Mutations in an antibody Fv modelled against a SPOR domain-containing protein

The target is a SPOR domain-containing protein from Sphingomonadales.

Target sequence: MDITKIEVPRERNEPVSPPPTLAHPARHWVQVATGKDISALAFDWRRIARKADKLLDGKGPFTTPWVEANRLLAGPYDTASAARLVVNQLKENGIDSFTFTSDAGQEIAPLD

Starting Fv, with heavy chain (HC) and light chain (LC) each numbered sequentially: VH: QVQLVQSGAEVKKPGSSVKVSCKASGYTSRSDLSHWVRQAPGQGLEWMGWILPYYDITQYNEKFKGRVTITADKSTSTAYMELSSLRSEDTAVYYCARGPFYSGYWGQGTTVTVSS VL: DIQMTQSPSSLSASVGDRVTITCKASQNIYEELAWYQQKPGKAPKSLISSADYLQSGVPSRFSGSGSGTDFTLTISSLQPEDFATYFCQQYRNGPYTFGQGTKVEIK

In silico complex, binder last:
């Protein structure tokens, strides 16, 4: 009724994108290496998986961009605690790693 | 099990640069980041950046707008932080720290005083 | 940037009291939060990582909880050596920002 109180809305400036969340919930991973060269990460995976004595069987490899490089990931795991357990188990095999939680809808690519 | 020893205190004039070193001894993981954090007198902690020395990858706090450079020498297990174009508000204790994304081990701190 | 807000900024408590410090993130950081203790003139000391994972050598009276945006550090029975400033830090995304700190003073 009173048109003099209308403010110009700002929400129209947001980019239009499809809602992607149905395919990829937030997931838990173990980062076992970092590297700029995808082919070098494939070699790293084979070396690490062999050293892991089957701890990583059926769990990768996967990659996702990070900073100016790529994460090499094992997973997904159902919970952050499950991923942390794997980190501890890998440490016992002399493999340094750390946990990573992907955002819902974040694309994580199989390596090869 | 990791010990971090930093270089000694520095007194600097505005406009100059400072380079603080941080030598690690003991076992270091290739997944450990080398962080730099500063604390102005009576203030909280401010993250400056990190380096992942094995891969030579860095990330900086944009607040410093290219004034900070973090490097590492793997052969000596030493990380360096250089802050250029110093201002009086850069007066602080500068800490190095090591760990995954959180900082499990800390150096003793290096006091940098910037005064005319 | 992810802002980290601690509450309270300071508190006074007696030996034996239960102390609770909160930390709120401006966006979801999942469980990627650490807690530190700093005494005057000393470097910070890591207490907790992953929101609730107690670091080696840290007394069991310290505990952490939370996920997403709301986190808590609890000291179940305050001791004289717990007089310090406590900081949270998110390590989800750079810059890896700290909370402003909570100074715990003994009455």
């Amino acid at each position: 009724m009173d048109i003099t109180k209308i403010e110009v809305p700002r929400e129209r400036n947001e980019p239009v994108s499809p809602p992607p969340t149905l395919a990829h919930p937030a997931r838990h991973w173990v980062q076992v290496a970092t590297g700029k060269d995808i082919s070098a990460l494939a070699f790293d995976w084979r070396r690490i998986a062999r050293k892991a004595d089957k701890l990583l069987d059926g769990k990768g490899p996967f990659t996702t961009p990070w900073v100016e490089a790529n994460r090499l990931l094992a997973g997904p795991y159902d919970t952050a605690s499950a991923a942390r357990l794997v980190v501890n188990q890998l440490k016992e095999n002399g493999i340094d790693s750390f946990t990573f939680t992907s955002d819902a809808g974040q694309e994580i690519a199989p390596l090869d | 099990q990791v010990q971090l020893v930093q270089s000694g205190a520095e007194v600097k004039k505005p406009g100059s640069s400072v380079k603080v070193s941080c030598k690690a001894s003991g076992y270091t993981s290739r997944s450990d980041l080398s962080h730099w954090v500063r604390q102005a007198p009576g203030q909280g902690l401010e993250w400056m950046g990190w380096i992942l020395p094995y891969y030579d990858i860095t990330q900086y706090n944009e607040k410093f707008k290219g004034r900070v450079t973090i490097t590492a020498d793997k052969s000596t297990s030493t990380a360096y932080m250089e802050l250029s174009s110093l201002r009086s508000e850069d007066t602080a204790v500068y800490y190095c720290a090591r760990g995954p994304f959180y900082s499990g081990y800390w150096g003793q701190g290096t006091t940098v005083t910037v005064s005319s | 940037d992810i802002q980290m807000t601690q509450s309270p900024s300071s508190l006074s408590a007696s030996v034996g009291d239960r102390v609770t410090i909160t930390c709120k993130a401006s966006q979801n950081i999942y469980e990627e939060l650490a807690w530190y203790q700093q005494k005057p003139g000393k470097a910070p000391k890591s207490l907790i990582s992953s929101a609730d994972y107690l670091q080696s050598g840290v007394p069991s009276r310290f505990s952490g909880s939370g996920s997403g945006t709301d986190f808590t550090l609890t000291i179940s029975s305050l001791q004289p050596e717990d007089f310090a400033t406590y900081f949270c830090q998110q390590y989800r995304n750079g810059p890896y920002t700290f909370g402003q700190g909570t100074k715990v003073e003994i009455k």

However plausible they seem, all structures and binding effects described here are computed predictions, not measurements.

1. The mutation LC E32W is computed to be strongly unfavorable. In the starting design, which is the first baseline, LC Glu32 of CDR-L1 only grazes the target's strand residues Thr99, Phe100 and Thr101. With tryptophan there, the complex cannot be modelled reliably. The bulky indole may not fit beside this strand, or the lost charge may matter more than such light contact suggests.

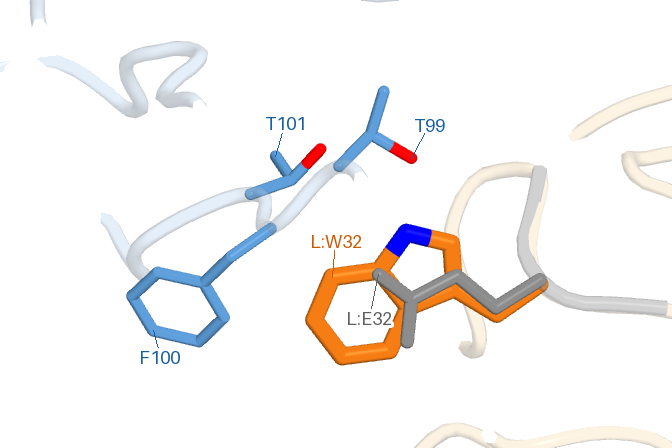
LC E32W, overlaid on the earlier pose near target Thr99, Phe100 and Thr101, with the old side chain gray, the new one orange and target residues blue. These views use one predicted model apiece and draw its polar contacts as dashes; the text counts only contacts that most of the models share.

2. With LC R92I, predicted affinity falls sharply. LC Arg92, in CDR-L3, donates a hydrogen bond to the backbone of target Thr101 and forms a salt bridge with target Asp103 in the adjoining loop. An isoleucine side chain can do neither, and the design has no dependable binding geometry, which suggests that these polar interactions help anchor the Fv.

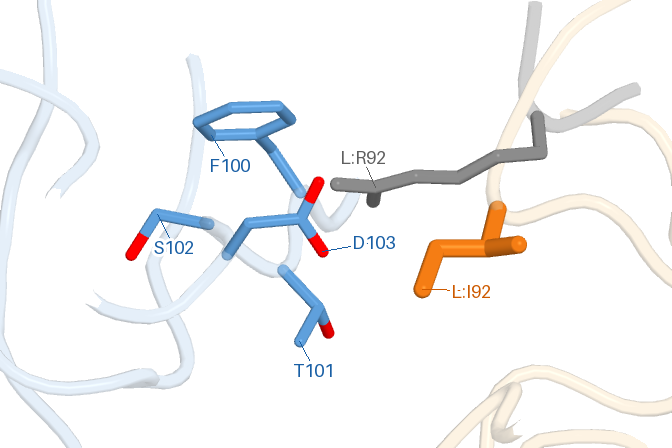
LC R92I beside target Phe100, Thr101, Ser102 and Asp103.

3. HC Y102W is computed to be favorable and becomes the baseline. HC Tyr102 of CDR-H3 has no persistent contact with the target, whereas the larger tryptophan rests against target Trp66. HC Phe101 gives up its own contact with that residue, while HC Ser31, Ile57 and Pro100 gain contacts with target Ala33, Ala69 and Asp96, respectively. The broader ring probably covers this aromatic surface better, although the surrounding adjustments may contribute.

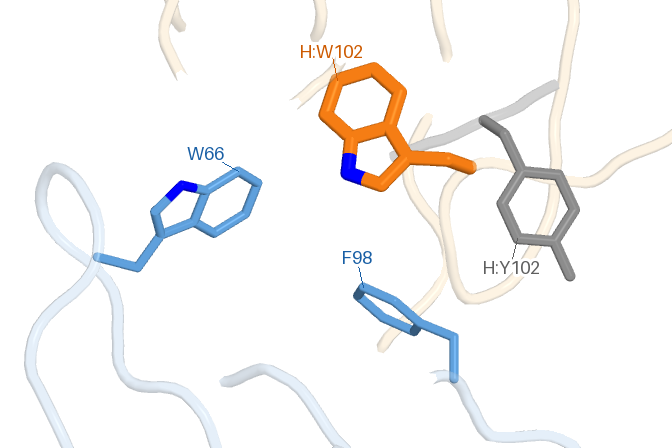
HC Y102W near target Trp66 and Phe98, with the old binder overlaid on the new pose.

4. Predicted affinity falls with HC F101L. In the baseline, HC Phe101 of CDR-H3 lies against target Gln31, Asp96, Ser97 and Phe98, but leucine holds no lasting contact. HC Pro100 moves from target Asp96 to Phe98, HC Trp50 loses target Trp66, and LC Tyr30 gains target Ala26. Hydrophobicity alone seems insufficient here, perhaps because leucine lacks the ring's reach and flat face.

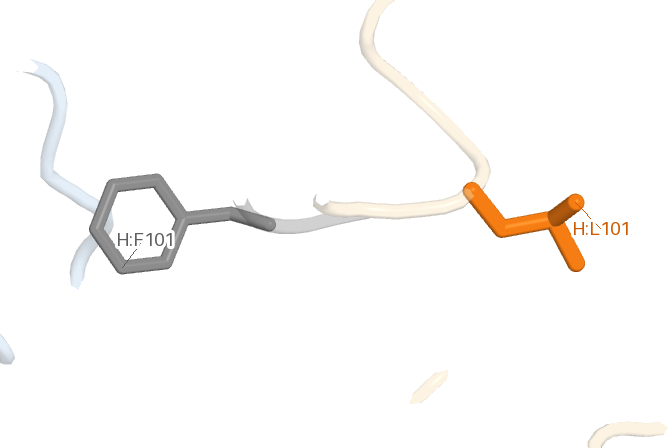
HC F101L, with the old binder overlaid on the new pose and no target residue near enough to draw.

5. The charge reversal LC R92D is computed to be highly unfavorable. In place of the arginine's bonds to target Thr101 and Asp103, the design sets one carboxylate close to another, that of Asp103. HC Ser31 also loses its packing against target Thr34. Repulsion probably contributes, but since neutral isoleucine is also poorly tolerated, losing the arginine's interactions is the likelier common cause.

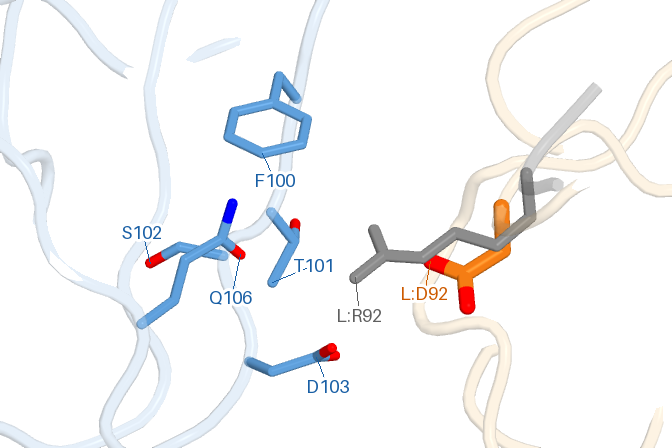
LC R92D with target Thr101, Ser102, Asp103 and Gln106.

6. For HC R30Q, predicted affinity falls. HC Arg30, in CDR-H1, forms a salt bridge with target Asp44, and the shorter, neutral glutamine finds no regular partner. Neighboring HC Ser31 loses its hold on target Ala33 and Thr34, while HC Tyr55 takes up packing and a backbone hydrogen bond at Thr34, and LC Tyr30 reaches target Ala26. The arginine may therefore both pair with a charge and help position its loop.

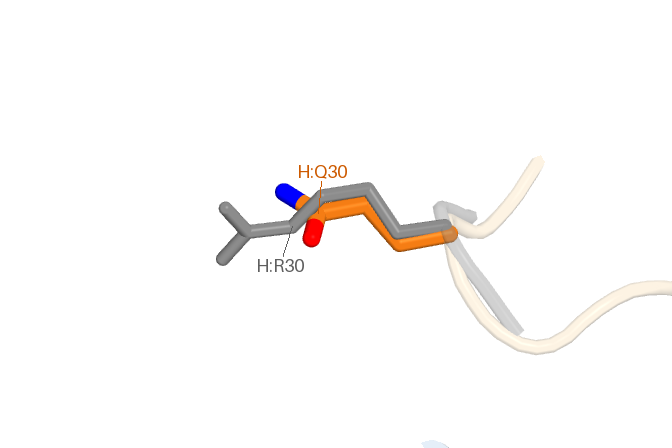
HC R30Q, with the old binder overlaid on the new pose and no target residue within drawing range.

7. Predicted affinity rises with HC L52M, and the mutation is carried forward. HC Leu52 of CDR-H2 only brushes target Thr34 and Ala69, whereas methionine settles against Thr34. Its longer, unbranched side chain plausibly closes a small gap over the target strand while keeping the position nonpolar.

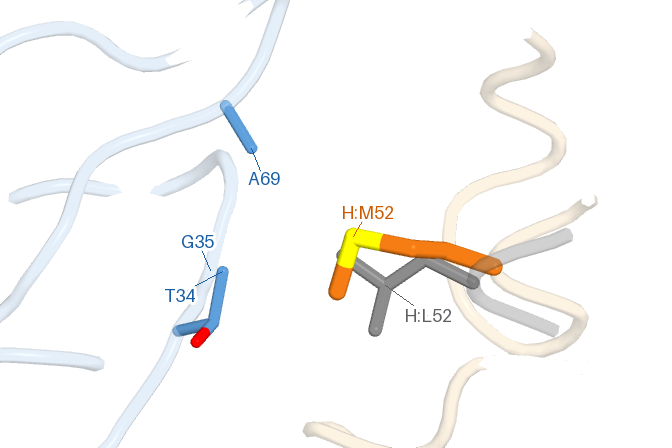
HC L52M beside target Thr34, Gly35 and Ala69.

8. HC F101L, now in the baseline containing HC Met52, is again computed to be unfavorable. Here the phenylalanine spans target Gln31 to Ala33 and Asp96 to Phe98, and leucine maintains none of this. LC Glu31 and Ser50 gain contacts with target Ala80 and Arg84, respectively, and LC Glu32 gains a hydrogen bond to the backbone of target Thr101. These additions apparently cannot replace the ring.

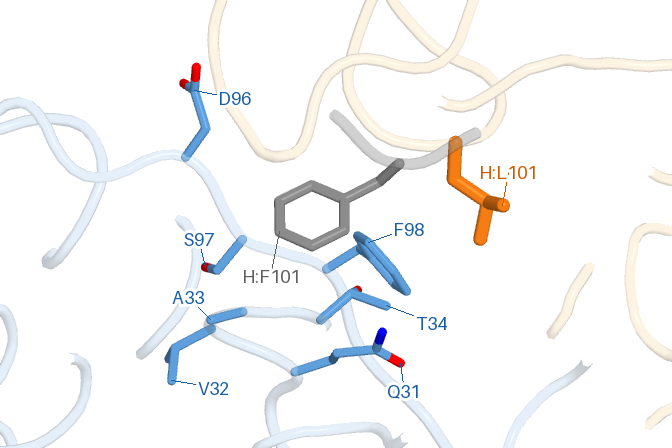
HC F101L with target Gln31 to Thr34 and Asp96 to Phe98.

9. With HC S31T, predicted affinity falls. HC Ser31 of CDR-H1 sits against target Thr34 and hydrogen-bonds to its backbone, whereas threonine touches target Ala33 instead. HC Phe101 also loses target Asp96, and HC Trp102 loses target Phe98. Although the hydroxyl is retained, the extra methyl group seems to prevent the same close approach to the strand.

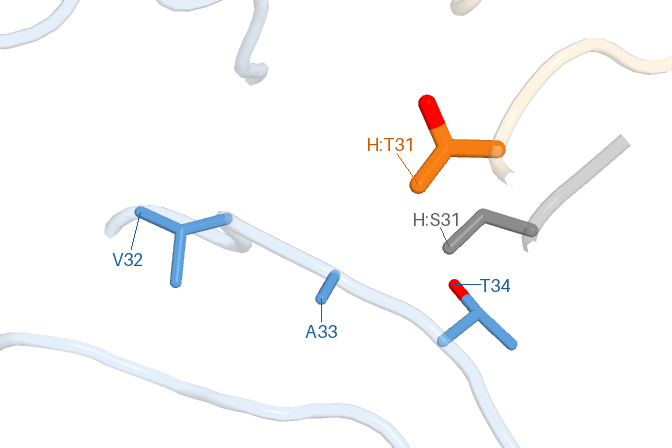
HC S31T next to target Val32, Ala33 and Thr34.

10. HC S103A is computed to be favorable, giving a new baseline. Neither serine nor alanine at this CDR-H3 position makes sustained contact with the target, so the contacts do not explain the gain. An effect on the shape of the loop bearing HC Phe101 and Trp102 is possible, but conjectural.

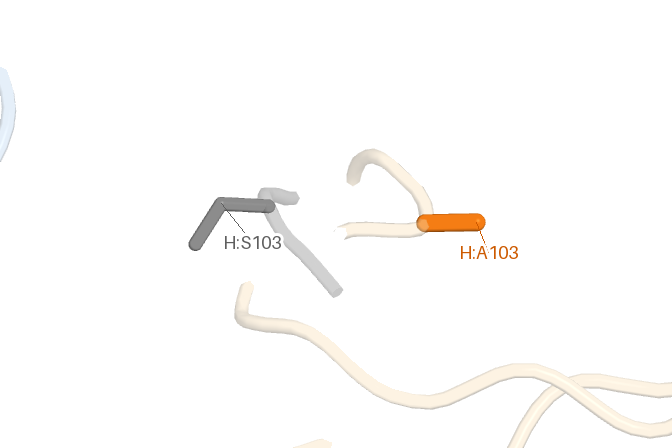
HC S103A, with the old binder overlaid on the new pose and no target residue close enough to show.

11. Predicted affinity falls steeply with HC F101D. In the current baseline, HC Phe101 contacts target Trp66, Arg71 and Phe98. Aspartate instead forms a salt bridge with Arg84 on a target helix, and the Fv shifts. HC Ser31 leaves target Thr34 for Phe98, HC Leu33 loses target Trp66, and HC Ser29 engages target Asp96. The new ion pair appears to be a poor exchange for aromatic packing and the previous arrangement.

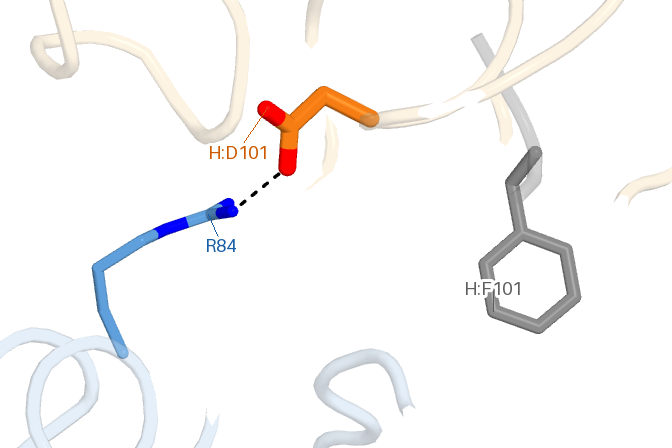
HC F101D near target Arg84, with the old binder overlaid on the new pose.

12. HC S31Q is computed to be very unfavorable. Glutamine preserves the serine's hydrogen bond to the backbone of target Thr34, adds another to that residue, and lies against target Ala33 and Phe98. HC Tyr27 and Ser29 gain target Asp96, and HC Met52 gains target Trp66. However, HC Leu33 loses target Trp66, HC Tyr55 loses target Lys36, and LC Glu31 loses its hydrogen bond to target Thr99. As with threonine, a larger residue seems to disturb the wider fit, even when its own contacts look good.

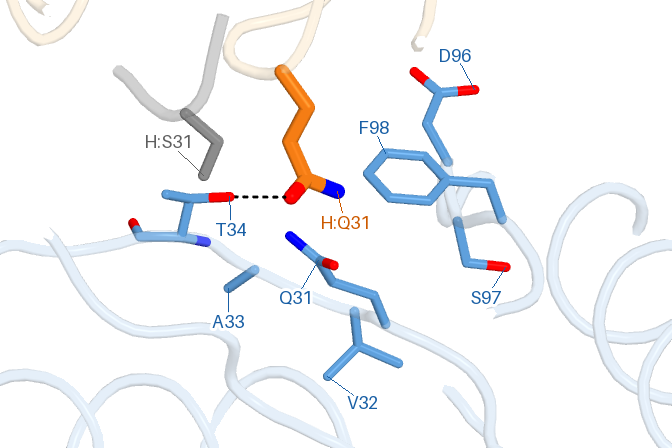
HC S31Q among target Ala33, Thr34, Asp96 and Phe98.

13. When HC Y55S is introduced, predicted affinity falls. HC Tyr55 of CDR-H2 covers target Gly35 and Lys36, where a strand gives way to a loop, but serine makes only glancing contact with Lys36. A ring can lie over glycine and the hydrocarbon portion of lysine, and serine is probably too short to do so.

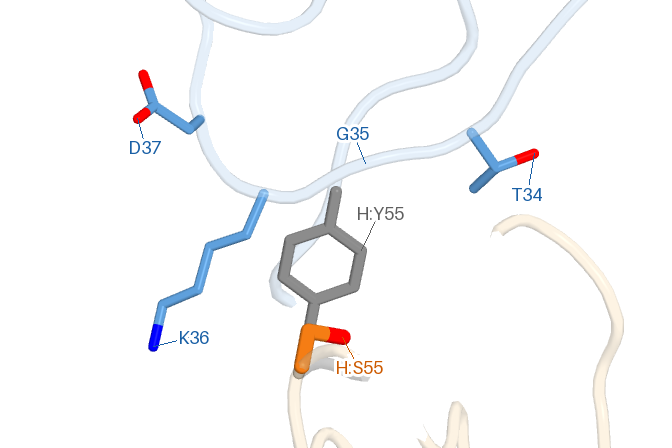
HC Y55S with target Thr34, Gly35, Lys36 and Asp37.

14. HC F101Y is computed to be essentially neutral, and the baseline keeps phenylalanine. Tyrosine preserves the contacts with target Trp66, Arg71 and Phe98, and adds packing and a hydrogen bond with target Gln31. Set beside leucine and aspartate, this suggests that the aromatic ring is what matters. The new hydrogen bond may only repay the cost of removing water from the hydroxyl.

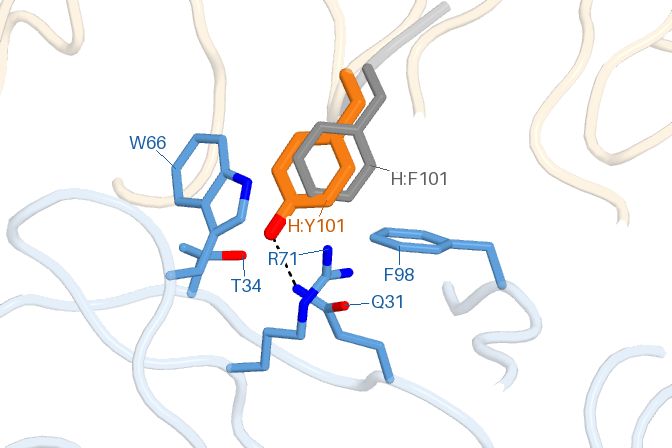
HC F101Y with target Gln31, Trp66, Arg71 and Phe98.

15. The mutation HC Y55F is computed to be unfavorable. Phenylalanine lies over target Gly35 and Lys36 just as tyrosine does, so the contacts leave the loss unexplained. Since serine also falls short, the position seems to need both ring and hydroxyl, the latter perhaps suiting the polar surroundings of the target loop.

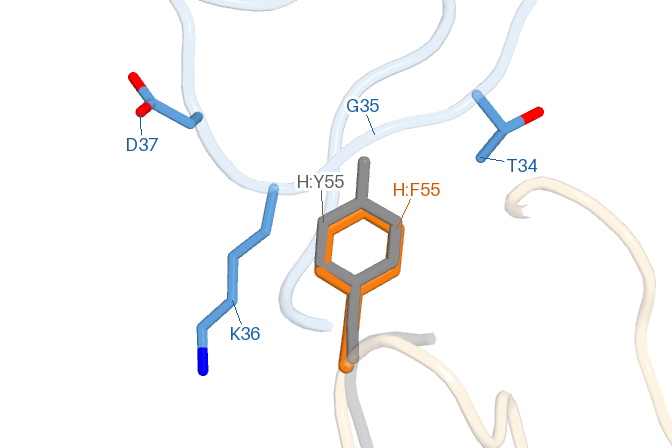
HC Y55F with target Thr34, Gly35, Lys36 and Asp37.

16. With HC W102S, predicted affinity falls by a wide margin. In this baseline HC Trp102 rests against target Phe98, whereas serine has no enduring contact, and HC Ser31 also loses its packing against target Thr34. The order of tryptophan above tyrosine, with serine far below tryptophan, is consistent with a need for a large aromatic surface.

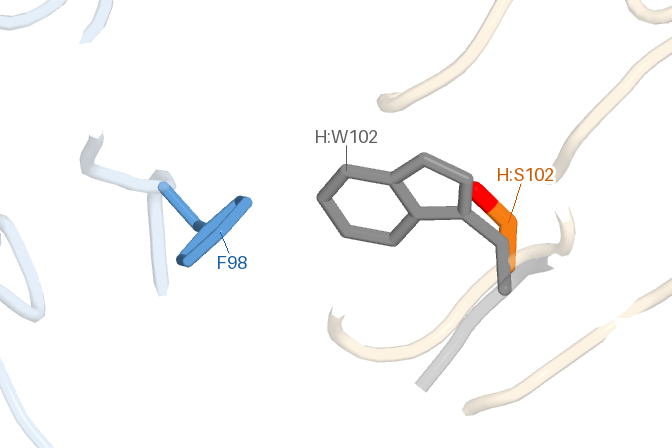
HC W102S near target Phe98.

17. Predicted affinity is about unchanged by LC Y53H, which is not carried forward. LC Tyr53 of CDR-L2 lies along a target helix, touching Arg84 and Val87 and hydrogen-bonding to Asn88. Histidine gives up Val87 and Asn88 but keeps the packing against Arg84 and forms a hydrogen bond to it. One polar ring apparently serves about as well as the other.

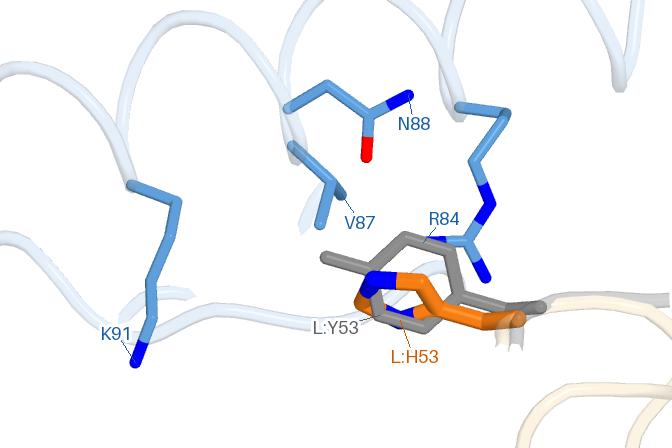
LC Y53H beside target Arg84, Val87, Asn88 and Lys91.

18. LC Y30K is computed to be favorable and enters the baseline. LC Tyr30 of CDR-L1 touches target Thr101 and Asp103 and hydrogen-bonds to the latter. Lysine keeps the contact with Thr101 and forms a salt bridge with Asp103. A second positive charge, alongside LC Arg92, plausibly complements this acidic loop residue better than a neutral hydroxyl does.

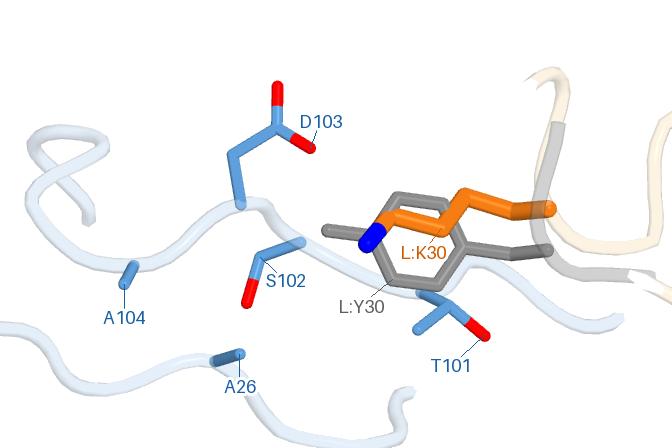
LC Y30K with target Ala26, Thr101, Ser102 and Asp103.

The best design overall combines HC L52M, Y102W and S103A with LC Y30K. Its interface is modelled with confidence, and its predicted affinity is far above that of the starting Fv.

Final sequence: VH: QVQLVQSGAEVKKPGSSVKVSCKASGYTSRSDLSHWVRQAPGQGLEWMGWIMPYYDITQYNEKFKGRVTITADKSTSTAYMELSSLRSEDTAVYYCARGPFWAGYWGQGTTVTVSS VL: DIQMTQSPSSLSASVGDRVTITCKASQNIKEELAWYQQKPGKAPKSLISSADYLQSGVPSRFSGSGSGTDFTLTISSLQPEDFATYFCQQYRNGPYTFGQGTKVEIK

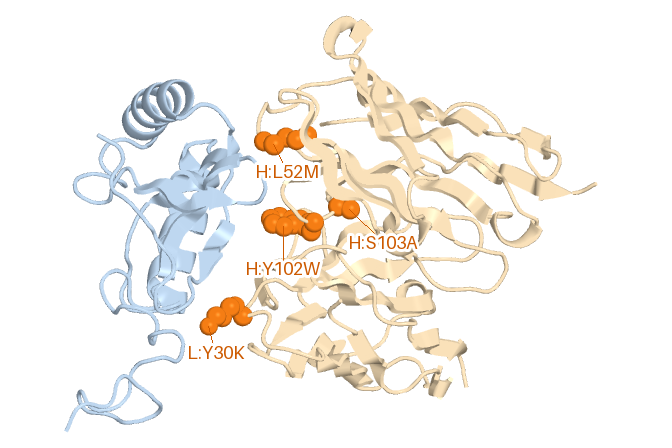
The whole final complex, with the target pale blue, the binder pale orange and side chains that differ from the start as orange spheres.

For this target, the predictions favor aromatic residues in CDR-H3 against the strand surface bearing Trp66, Arg71 and Phe98: phenylalanine or tyrosine at HC 101 and tryptophan at HC 102. Around target Thr34 they favor a small serine at HC 31 to reach the backbone and methionine at HC 52, with tyrosine at HC 55 over target Gly35 and Lys36. Arginine is preferred to glutamine at HC 30, although its salt bridge is not among the final contacts, and alanine to serine at HC 103, for reasons that remain unclear.

On the light chain, the predictions favor positive charge facing target Asp103, supplied by LC Lys30 and Arg92. LC Glu32 is worth retaining and pairs with target Arg71 in the final model, while LC 53 accepts tyrosine or histidine against the target helix. Other final contacts were not tested by mutation, including HC Leu33 and Trp50 at target Trp66, LC Glu31 at target Thr99 and Thr101, and LC Asp52 at target Arg84.

The changes to avoid, on these predictions, are removing the rings at HC 101 and 102, enlarging HC Ser31, stripping the ring or hydroxyl from HC Tyr55, placing tryptophan at LC 32, and replacing LC Arg92 with a nonpolar or acidic residue. A new hydrogen bond or salt bridge appears to be of little value when it comes at the expense of the surrounding fit.